Substitutions in a nanobody against a Chromatiaceae HPt domain-containing protein

The target is an HPt domain-containing protein from Chromatiaceae.

Target sequence: MTTADIKAIHDPDLALARAGGRADVRDGTLIGLLDLLDDPTRGGLLLDVDRYSRETAVCREAAHRAVGVARQAATPQLEALLVALEEALAAGDLAAAARWGQRLPAAVEAVCTVLGGNGSSGQMSD

Starting nanobody, numbered sequentially rather than by an antibody scheme: EVQLVESGGRLVRTGGSLRLSCAASGFTLSTYVVGWFRQAPGKEREVVAAINTSIGYTWHADFVKGRFTISRDNAKNTVYLQMNSLKPEDTAVYYCAASKNPVITYSPSDYDYWGQGTQVTVSS

The predicted pose of the binder on its target:
């Protein structure tokens, strides 16, 4: 995986810029994104594709919220998937929504892997 | 009818610059991932740069980083590749391609629509 590929998953320079140059805000925003998507009462419901047809409006609003946090955290691949999901839910296209939603767990794991599996990512902070 | 048409390829000298264009007709690029690929003689087609038109995020392969820039003009339904500091190893046929995949992807097999290609030749 190249540096450019890693930045498509999480771009730490873009995240720092969006955090006003504050690394603690940058890191907190990324952790907040992952916590949001781990909590089934907030964004985590999006990982349960079966809920899309039963709770379309709730899922759409959760997707909208998650897009904003993913953008702020500079996770562009995850953001792009969430935008596609939000648009499909808004259009009532539940087949497209399910297609994109089924990919969310892997997209979240990719963010976790870049953050945790990059052995040097946590060491640059003091 | 869905169509992608590349233009702008030509002969340039080492160190020169060139801008390629990819115009779409029959569909709107703003909901697609658009990639530039290149294929040199005897080589496999490789991704050079890509743009997620939905969120505006751009990606560039490491071998072109700092030299090539992908961009878009939604009003003209067109994607560009600005190529600076050209080297003889940049000589290839350049293709644009569009993918229904909502995220940037790197394999030619992930792209659904392809242009015919435009030749770029960089001389010593």
């Amino acid at each position: 995986m190249t540096t450019a590929d890693i930045k498509a998953i999480h771009d730490p320079d873009l995240a720092l810029a969006r955090a006003g140059g504050r690394a603690d805000v940058r890191d907190g925003t990324l952790i907040g994104l992952l916590d949001l998507l781990d909590d089934p009462t907030r964004g985590g419901l999006l990982l349960d594709v079966d809920r899309y047809s039963r709770e379309t409006a709730v899922c759409r609003e959760a997707a909208h919220r998650a897009v904003g946090v993913a953008r702020q955290a500079a996770t562009p691949q995850l953001e792009a998937l969430l935008v596609a999901l939000e648009e499909a839910l808004a259009a009532g296209d539940l087949a497209a929504a399910a297609r994109w939603g089924q990919r969310l767990p892997a997209a979240v794991e990719a963010v976790c892997t870049v953050l945790g599996g990059n052995g040097s990512s946590g060491q640059m902070s003091d | 009818e869905v169509q992608l048409v590349e233009s702008g390829g030509r002969l340039v000298r080492t160190g020169g610059s060139l801008r390629l264009s990819c115009a779409a007709s029959g569909f709107t690029l703003s909901t697609y991932v658009v990639g530039w690929f290149r294929q040199a003689p005897g080589k496999e087609r490789e991704v050079v740069a890509a743009i997620n038109t939905s969120i505006g995020y751009t990606w560039h392969a490491d071998f072109v980083k700092g030299r090539f820039t992908i961009s878009r003009d939604n009003a003209k339904n067109t994607v560009y590749l600005q190529m600076n500091s050209l080297k003889p190893e940049d000589t290839a046929v350049y293709y644009c391609a569009a993918s229904k995949n909502p995220v940037i992807t790197y394999s030619p097999s992930d792209y659904d629509y392809w242009g015919q290609g435009t030749q770029v030749t960089v001389s010593s």

All structures and effects on binding described here are computed, not measured.

Trial 1. The substitution p.Ile55His changes a CDR2 residue that rests against target Pro76, Glu79 and Ala80. In the prediction, it appears to compromise binding severely. The variant has no reliable pose from which to read contacts. A polar imidazole is probably a poor replacement for a branched hydrocarbon against the proline and alanine of this helix. Ile55 stays.

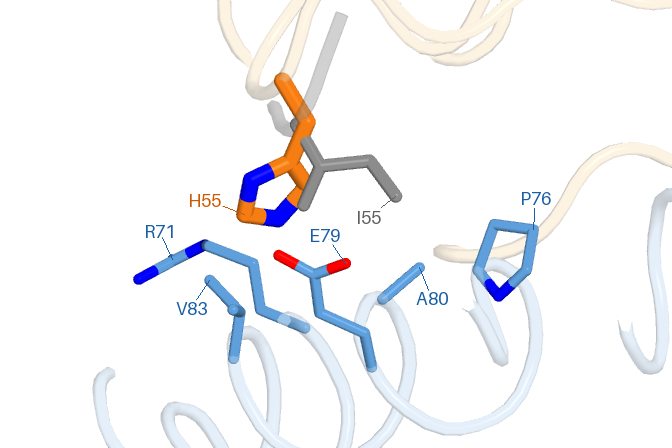
Close-up of p.Ile55His laid onto the earlier design's pose, with the old side chain gray, the new one orange, and target Arg71, Pro76, Glu79, Ala80 and Val83 blue. In every panel, a dashed line is a polar contact in that particular model; the text follows the consensus of the predictions, so the two can differ.

Trial 2. In CDR3, p.Val103Pro replaces a valine that lies against target Gln77 and Leu81. With this substitution, the predicted association seems to deteriorate sharply, and the binder cannot be placed with confidence. Proline is close to valine in size but restricts the backbone and lacks an amide hydrogen, so it may distort the loop. Val103 stays.

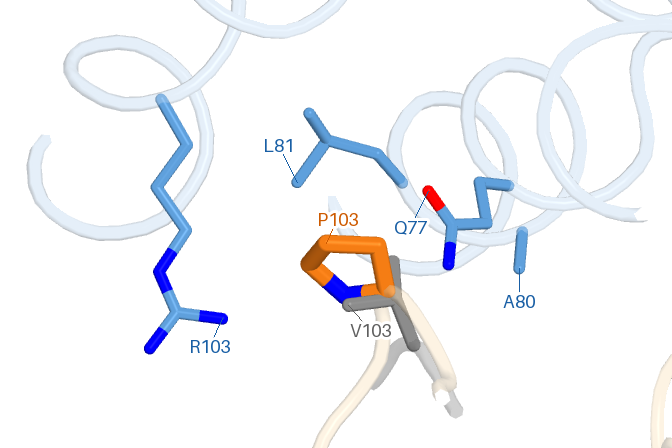
Close-up of p.Val103Pro with target Gln77, Ala80, Leu81 and Arg103.

Trial 3. The substitution p.Tyr57Leu removes a CDR2 tyrosine that hydrogen-bonds to the backbone of target Lys7 and contacts target Ala8 and Pro76. The predicted effect on binding is strongly detrimental, and no dependable pose emerges. Leucine is hydrophobic but has neither the flat ring nor the hydroxyl, which suggests that nonpolar bulk alone is insufficient here. Tyr57 stays.

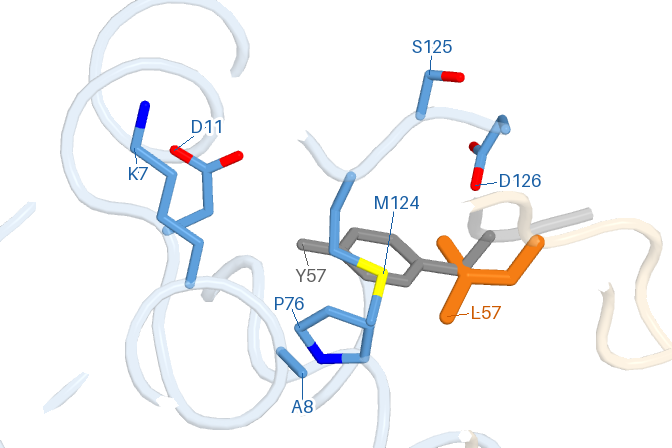
Close-up of p.Tyr57Leu with target residues including Lys7, Ala8, Asp11 and Pro76.

Trial 4. In CDR3, p.Pro102Trp replaces a proline seated against target Ala84 and Trp100. In this variant, the binder's modelled hold on the target is far weaker, and its placement is uncertain. The indole may be too large to fit against the helices, and the loop may also miss the rigidity of proline. Pro102 stays.

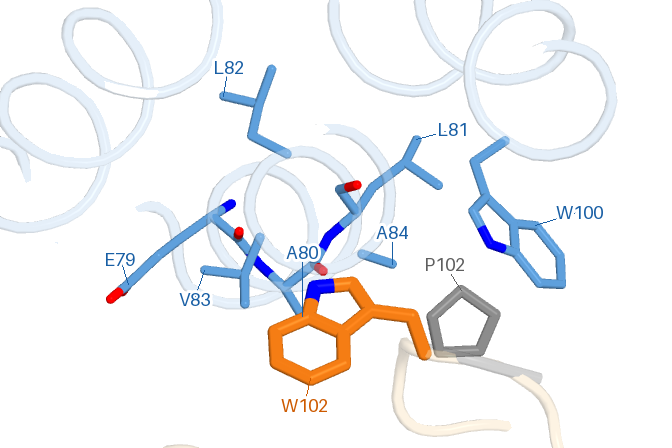
Close-up of p.Pro102Trp laid onto the earlier design's pose, with target residues including Ala80, Leu81, Ala84 and Trp100.

Trial 5. The entry is p.Tyr57Val, at the tyrosine that touches target Ala8, Pro76 and the Lys7 backbone. Predicted affinity for the target: much worse. No trustworthy arrangement of the complex results. Valine is probably too short to span these residues, and its side chain cannot form a hydrogen bond. The substitution is dropped.

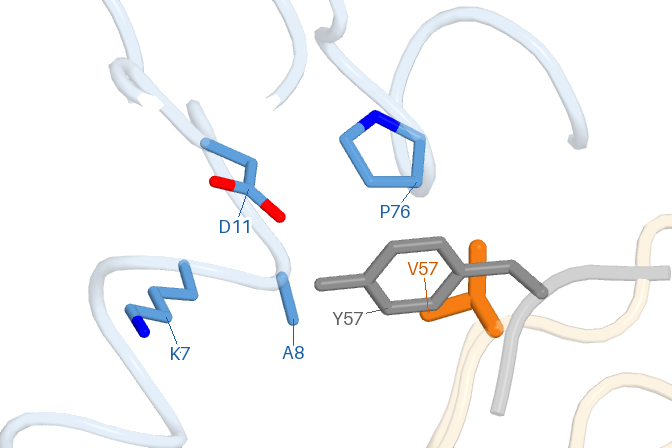
Close-up of p.Tyr57Val with target Lys7, Ala8, Asp11 and Pro76.

Trial 6. Under evaluation is p.Tyr57Asp, which puts a carboxylate where the tyrosine meets target Lys7, Ala8 and Pro76. This binder is predicted to bind far more weakly than the best design so far, still the starting sequence. Its contacts cannot be assigned reliably. Aspartate likely gives up the ring's packing while bringing a charge that is costly to shield from water. Tyr57 stays.

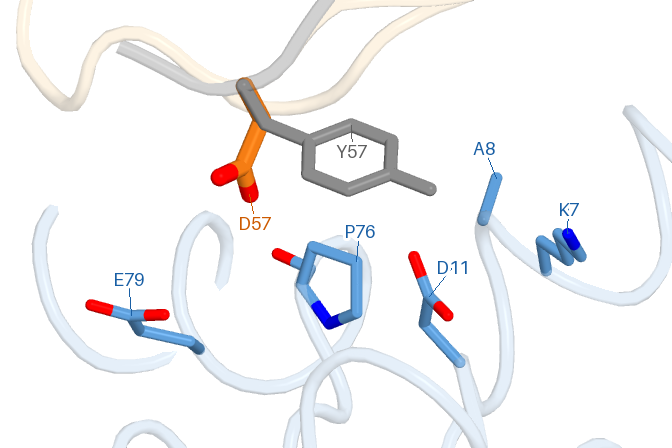
Close-up of p.Tyr57Asp laid onto the earlier design's pose, with target Lys7, Ala8, Asp11, Pro76 and Glu79.

Trial 7. The substitution p.Lys100Asp reverses the charge of a CDR3 residue that only grazes target Trp100. According to the computation, it appears to boost binding greatly. Binder Asp100 also only grazes that tryptophan, while binder Ile55 gains contact with target Val83. The direct contacts do little to explain so large a change. A plausible reason is electrostatic: target Arg99 and Arg103 lie on this stretch of helix and would favor an acid over a lysine. Asp100 is carried forward.

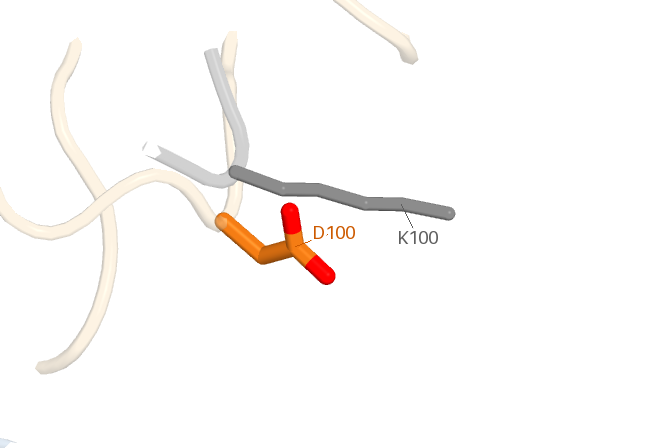
Close-up of p.Lys100Asp, with no target residue near enough to be drawn.

Trial 8. At the adjacent position, p.Asn101Asp replaces an asparagine that hydrogen-bonds to target Arg103. With this substitution, the modelled association seems to improve. Binder Asp101 forms a salt bridge with Arg103, binder Asp100 gains one with target Arg99, and binder Pro102 adds contacts with target Ala80 and Leu81. Aspartate keeps nearly the same shape while supplying a complementary charge, which probably helps seat the loop as a whole. Asp101 is carried forward alongside Asp100.

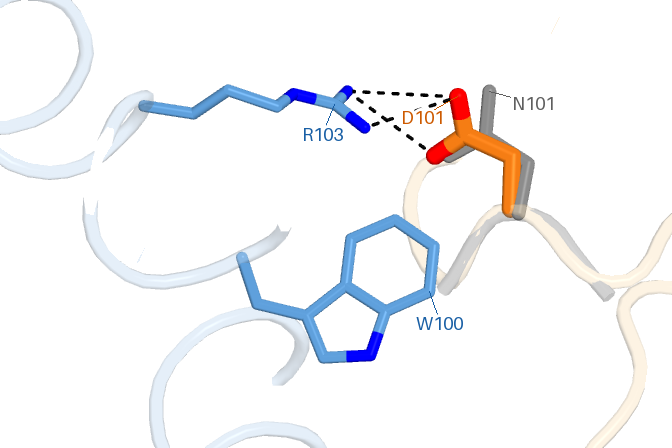
Close-up of p.Asn101Asp with target Trp100 and Arg103.

Trial 9. The substitution p.Tyr57Arg is made on this updated design, where the tyrosine hydrogen-bonds to target Asp5 and the Ala8 backbone and lies against Ala8 and Pro76. The computed effect on binding is strongly detrimental, leaving the pose unresolved. Arginine could in principle pair with Asp5, but its flexible, charged side chain apparently cannot reproduce the fit of the ring. Tyr57 stays.

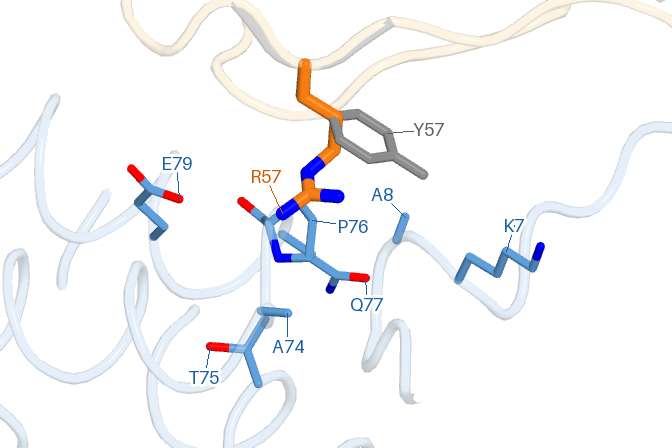
Close-up of p.Tyr57Arg laid onto the earlier design's pose, with target residues including Lys7, Ala8, Pro76 and Glu79.

Trial 10. Here p.Tyr57Asp is tested with both CDR3 aspartates present, replacing the tyrosine that engages target Asp5, Ala8 and Pro76. In this variant, the binder's predicted hold on the target is much weaker. Binder Asp57 still touches Pro76, but the hydrogen bonds and the Ala8 contact are gone. The short side chain seems unable to link the two target helices as tyrosine does. The substitution is dropped.

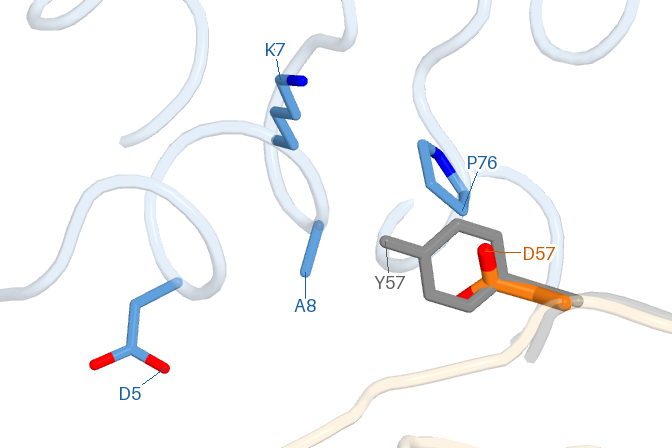
Close-up of p.Tyr57Asp with target Asp5, Lys7, Ala8 and Pro76.

Trial 11. The entry is p.Thr31Asn, at a CDR1 residue in marginal contact with target Glu87. Predicted affinity for the target: about the same. Binder Asn31 brushes Glu87 just as lightly, so exchanging these small polar residues at the edge of the interface probably alters little. The best design so far keeps Thr31.

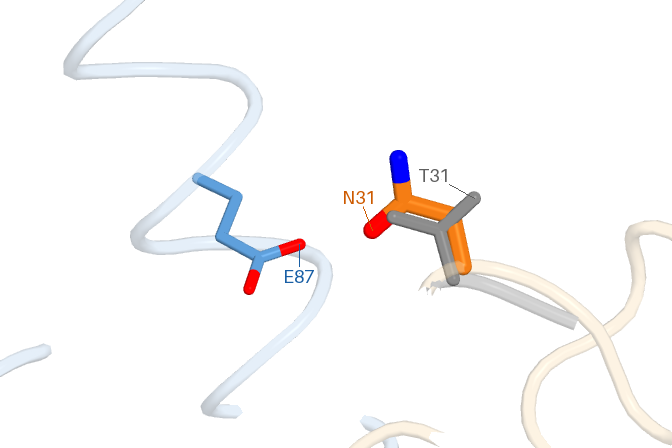
Close-up of p.Thr31Asn with target Glu87.

Trial 12. Under evaluation is p.Thr31Ile, which places a larger, nonpolar side chain where threonine skims target Glu87. This binder is expected to bind more strongly than the best design so far. Ile31 itself makes no persistent target contact, but its neighbor, binder Tyr32, now lies against target Ala84 and Glu87 and hydrogen-bonds to Glu87. The benefit therefore looks indirect, perhaps through a CDR1 conformation that presents Tyr32 to the helix. Ile31 is carried forward.

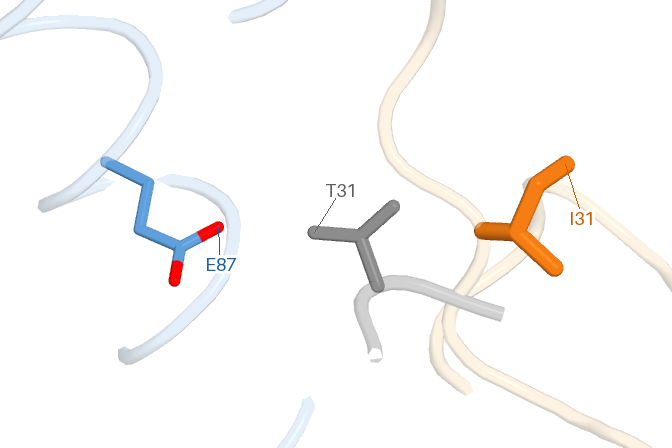
Close-up of p.Thr31Ile with target Glu87.

Trial 13. The substitution p.Asp101Asn restores the starting amide in place of the aspartate that forms a salt bridge with target Arg103. In the prediction, it appears to compromise binding. A hydrogen bond replaces the salt bridge, and binder Pro102 loses contact with target Leu81. This mirrors trial 8 and supports the inference that the charge both attracts the arginine and helps position the loop. Asp101 stays.

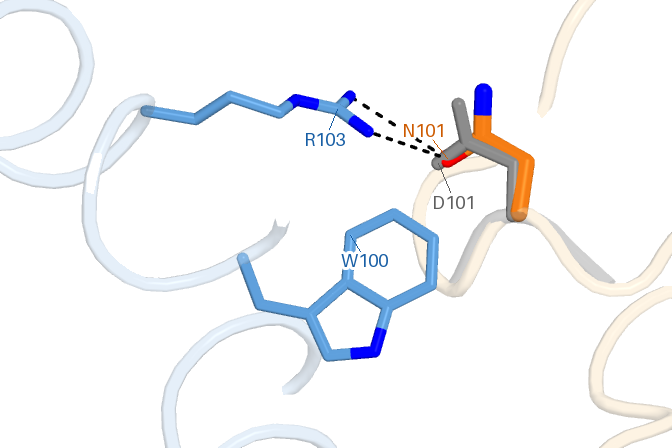
Close-up of p.Asp101Asn with target Trp100 and Arg103.

Trial 14. Now p.Tyr57Arg is tested in the design carrying Ile31, where the tyrosine contacts target Ala8 and Pro76 and hydrogen-bonds to the Ala8 backbone. With this substitution, the computed association seems to deteriorate severely, and no convincing pose is found. The gains in CDR1 and CDR3 apparently do not relieve the dependence on this tyrosine's shape and hydrogen bonding. Tyr57 stays.

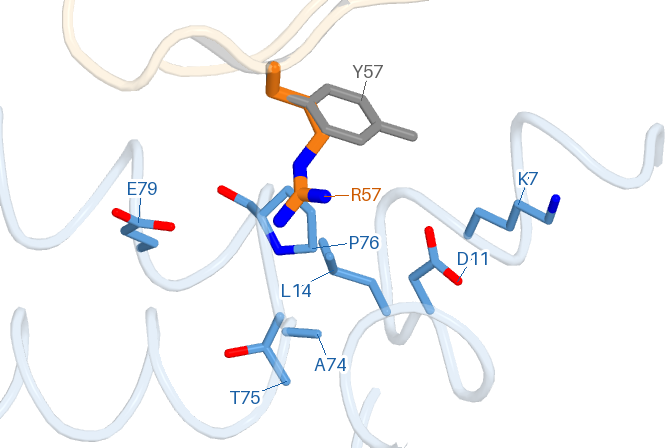
Close-up of p.Tyr57Arg laid onto the earlier design's pose, with target residues including Lys7, Asp11, Pro76 and Glu79.

Trial 15. In CDR3, p.Tyr106Pro replaces a tyrosine that has only a glancing contact with target Asp5. The predicted effect on binding is detrimental. Binder Pro106 has no lasting contact with the target, and binder Tyr32 loses its packing against target Glu87. Because the original contact is so light, the cost may come from a change in loop shape that spreads to CDR1. Tyr106 stays.

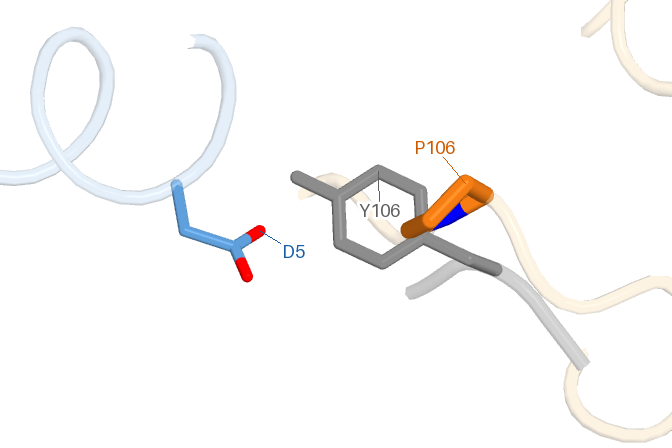
Close-up of p.Tyr106Pro with target Asp5.

The best design overall is that of trial 12, which combines p.Thr31Ile, p.Lys100Asp and p.Asn101Asp. Its predicted binding is far better than that of the starting nanobody, and its interface is modelled with confidence.

Final sequence: EVQLVESGGRLVRTGGSLRLSCAASGFTLSIYVVGWFRQAPGKEREVVAAINTSIGYTWHADFVKGRFTISRDNAKNTVYLQMNSLKPEDTAVYYCAASDDPVITYSPSDYDYWGQGTQVTVSS

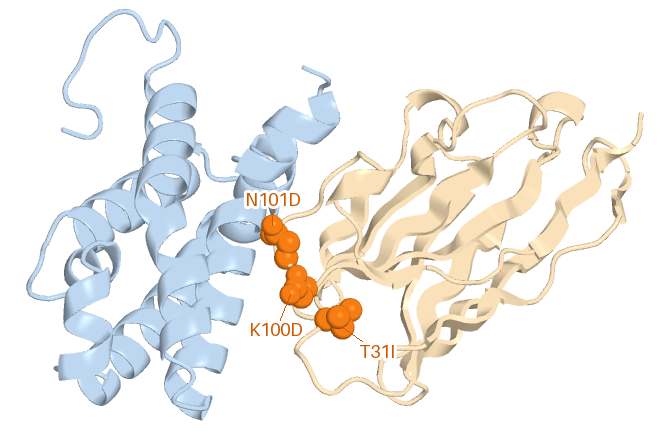
The whole final complex, with the target pale blue, the binder pale orange, and the substituted side chains Ile31, Asp100 and Asp101 as orange spheres.

Against this target, the predictions favor a binder that combines acidic residues with compact nonpolar ones. Binder Asp100 and Asp101 pair with target Arg99 and Arg103, respectively. Binder Ile55, Pro102 and Val103 cover the target helix from Pro76 to Ala84, with Pro102 also reaching target Trp100. Binder position 57 favors tyrosine, which spans target Ala8 and Pro76 and hydrogen-bonds to the backbone, although other aromatic residues are untested there. In CDR1, binder Tyr32 engages target Ala84 and Glu87, apparently helped by isoleucine at position 31.

The predictions argue against lysine at binder position 100, a neutral amide at 101, histidine at 55 and a bulky tryptophan at 102. They also disfavor introducing proline at 103 or 106, and exchanging Tyr57 for the aliphatic leucine or valine or the charged aspartate or arginine.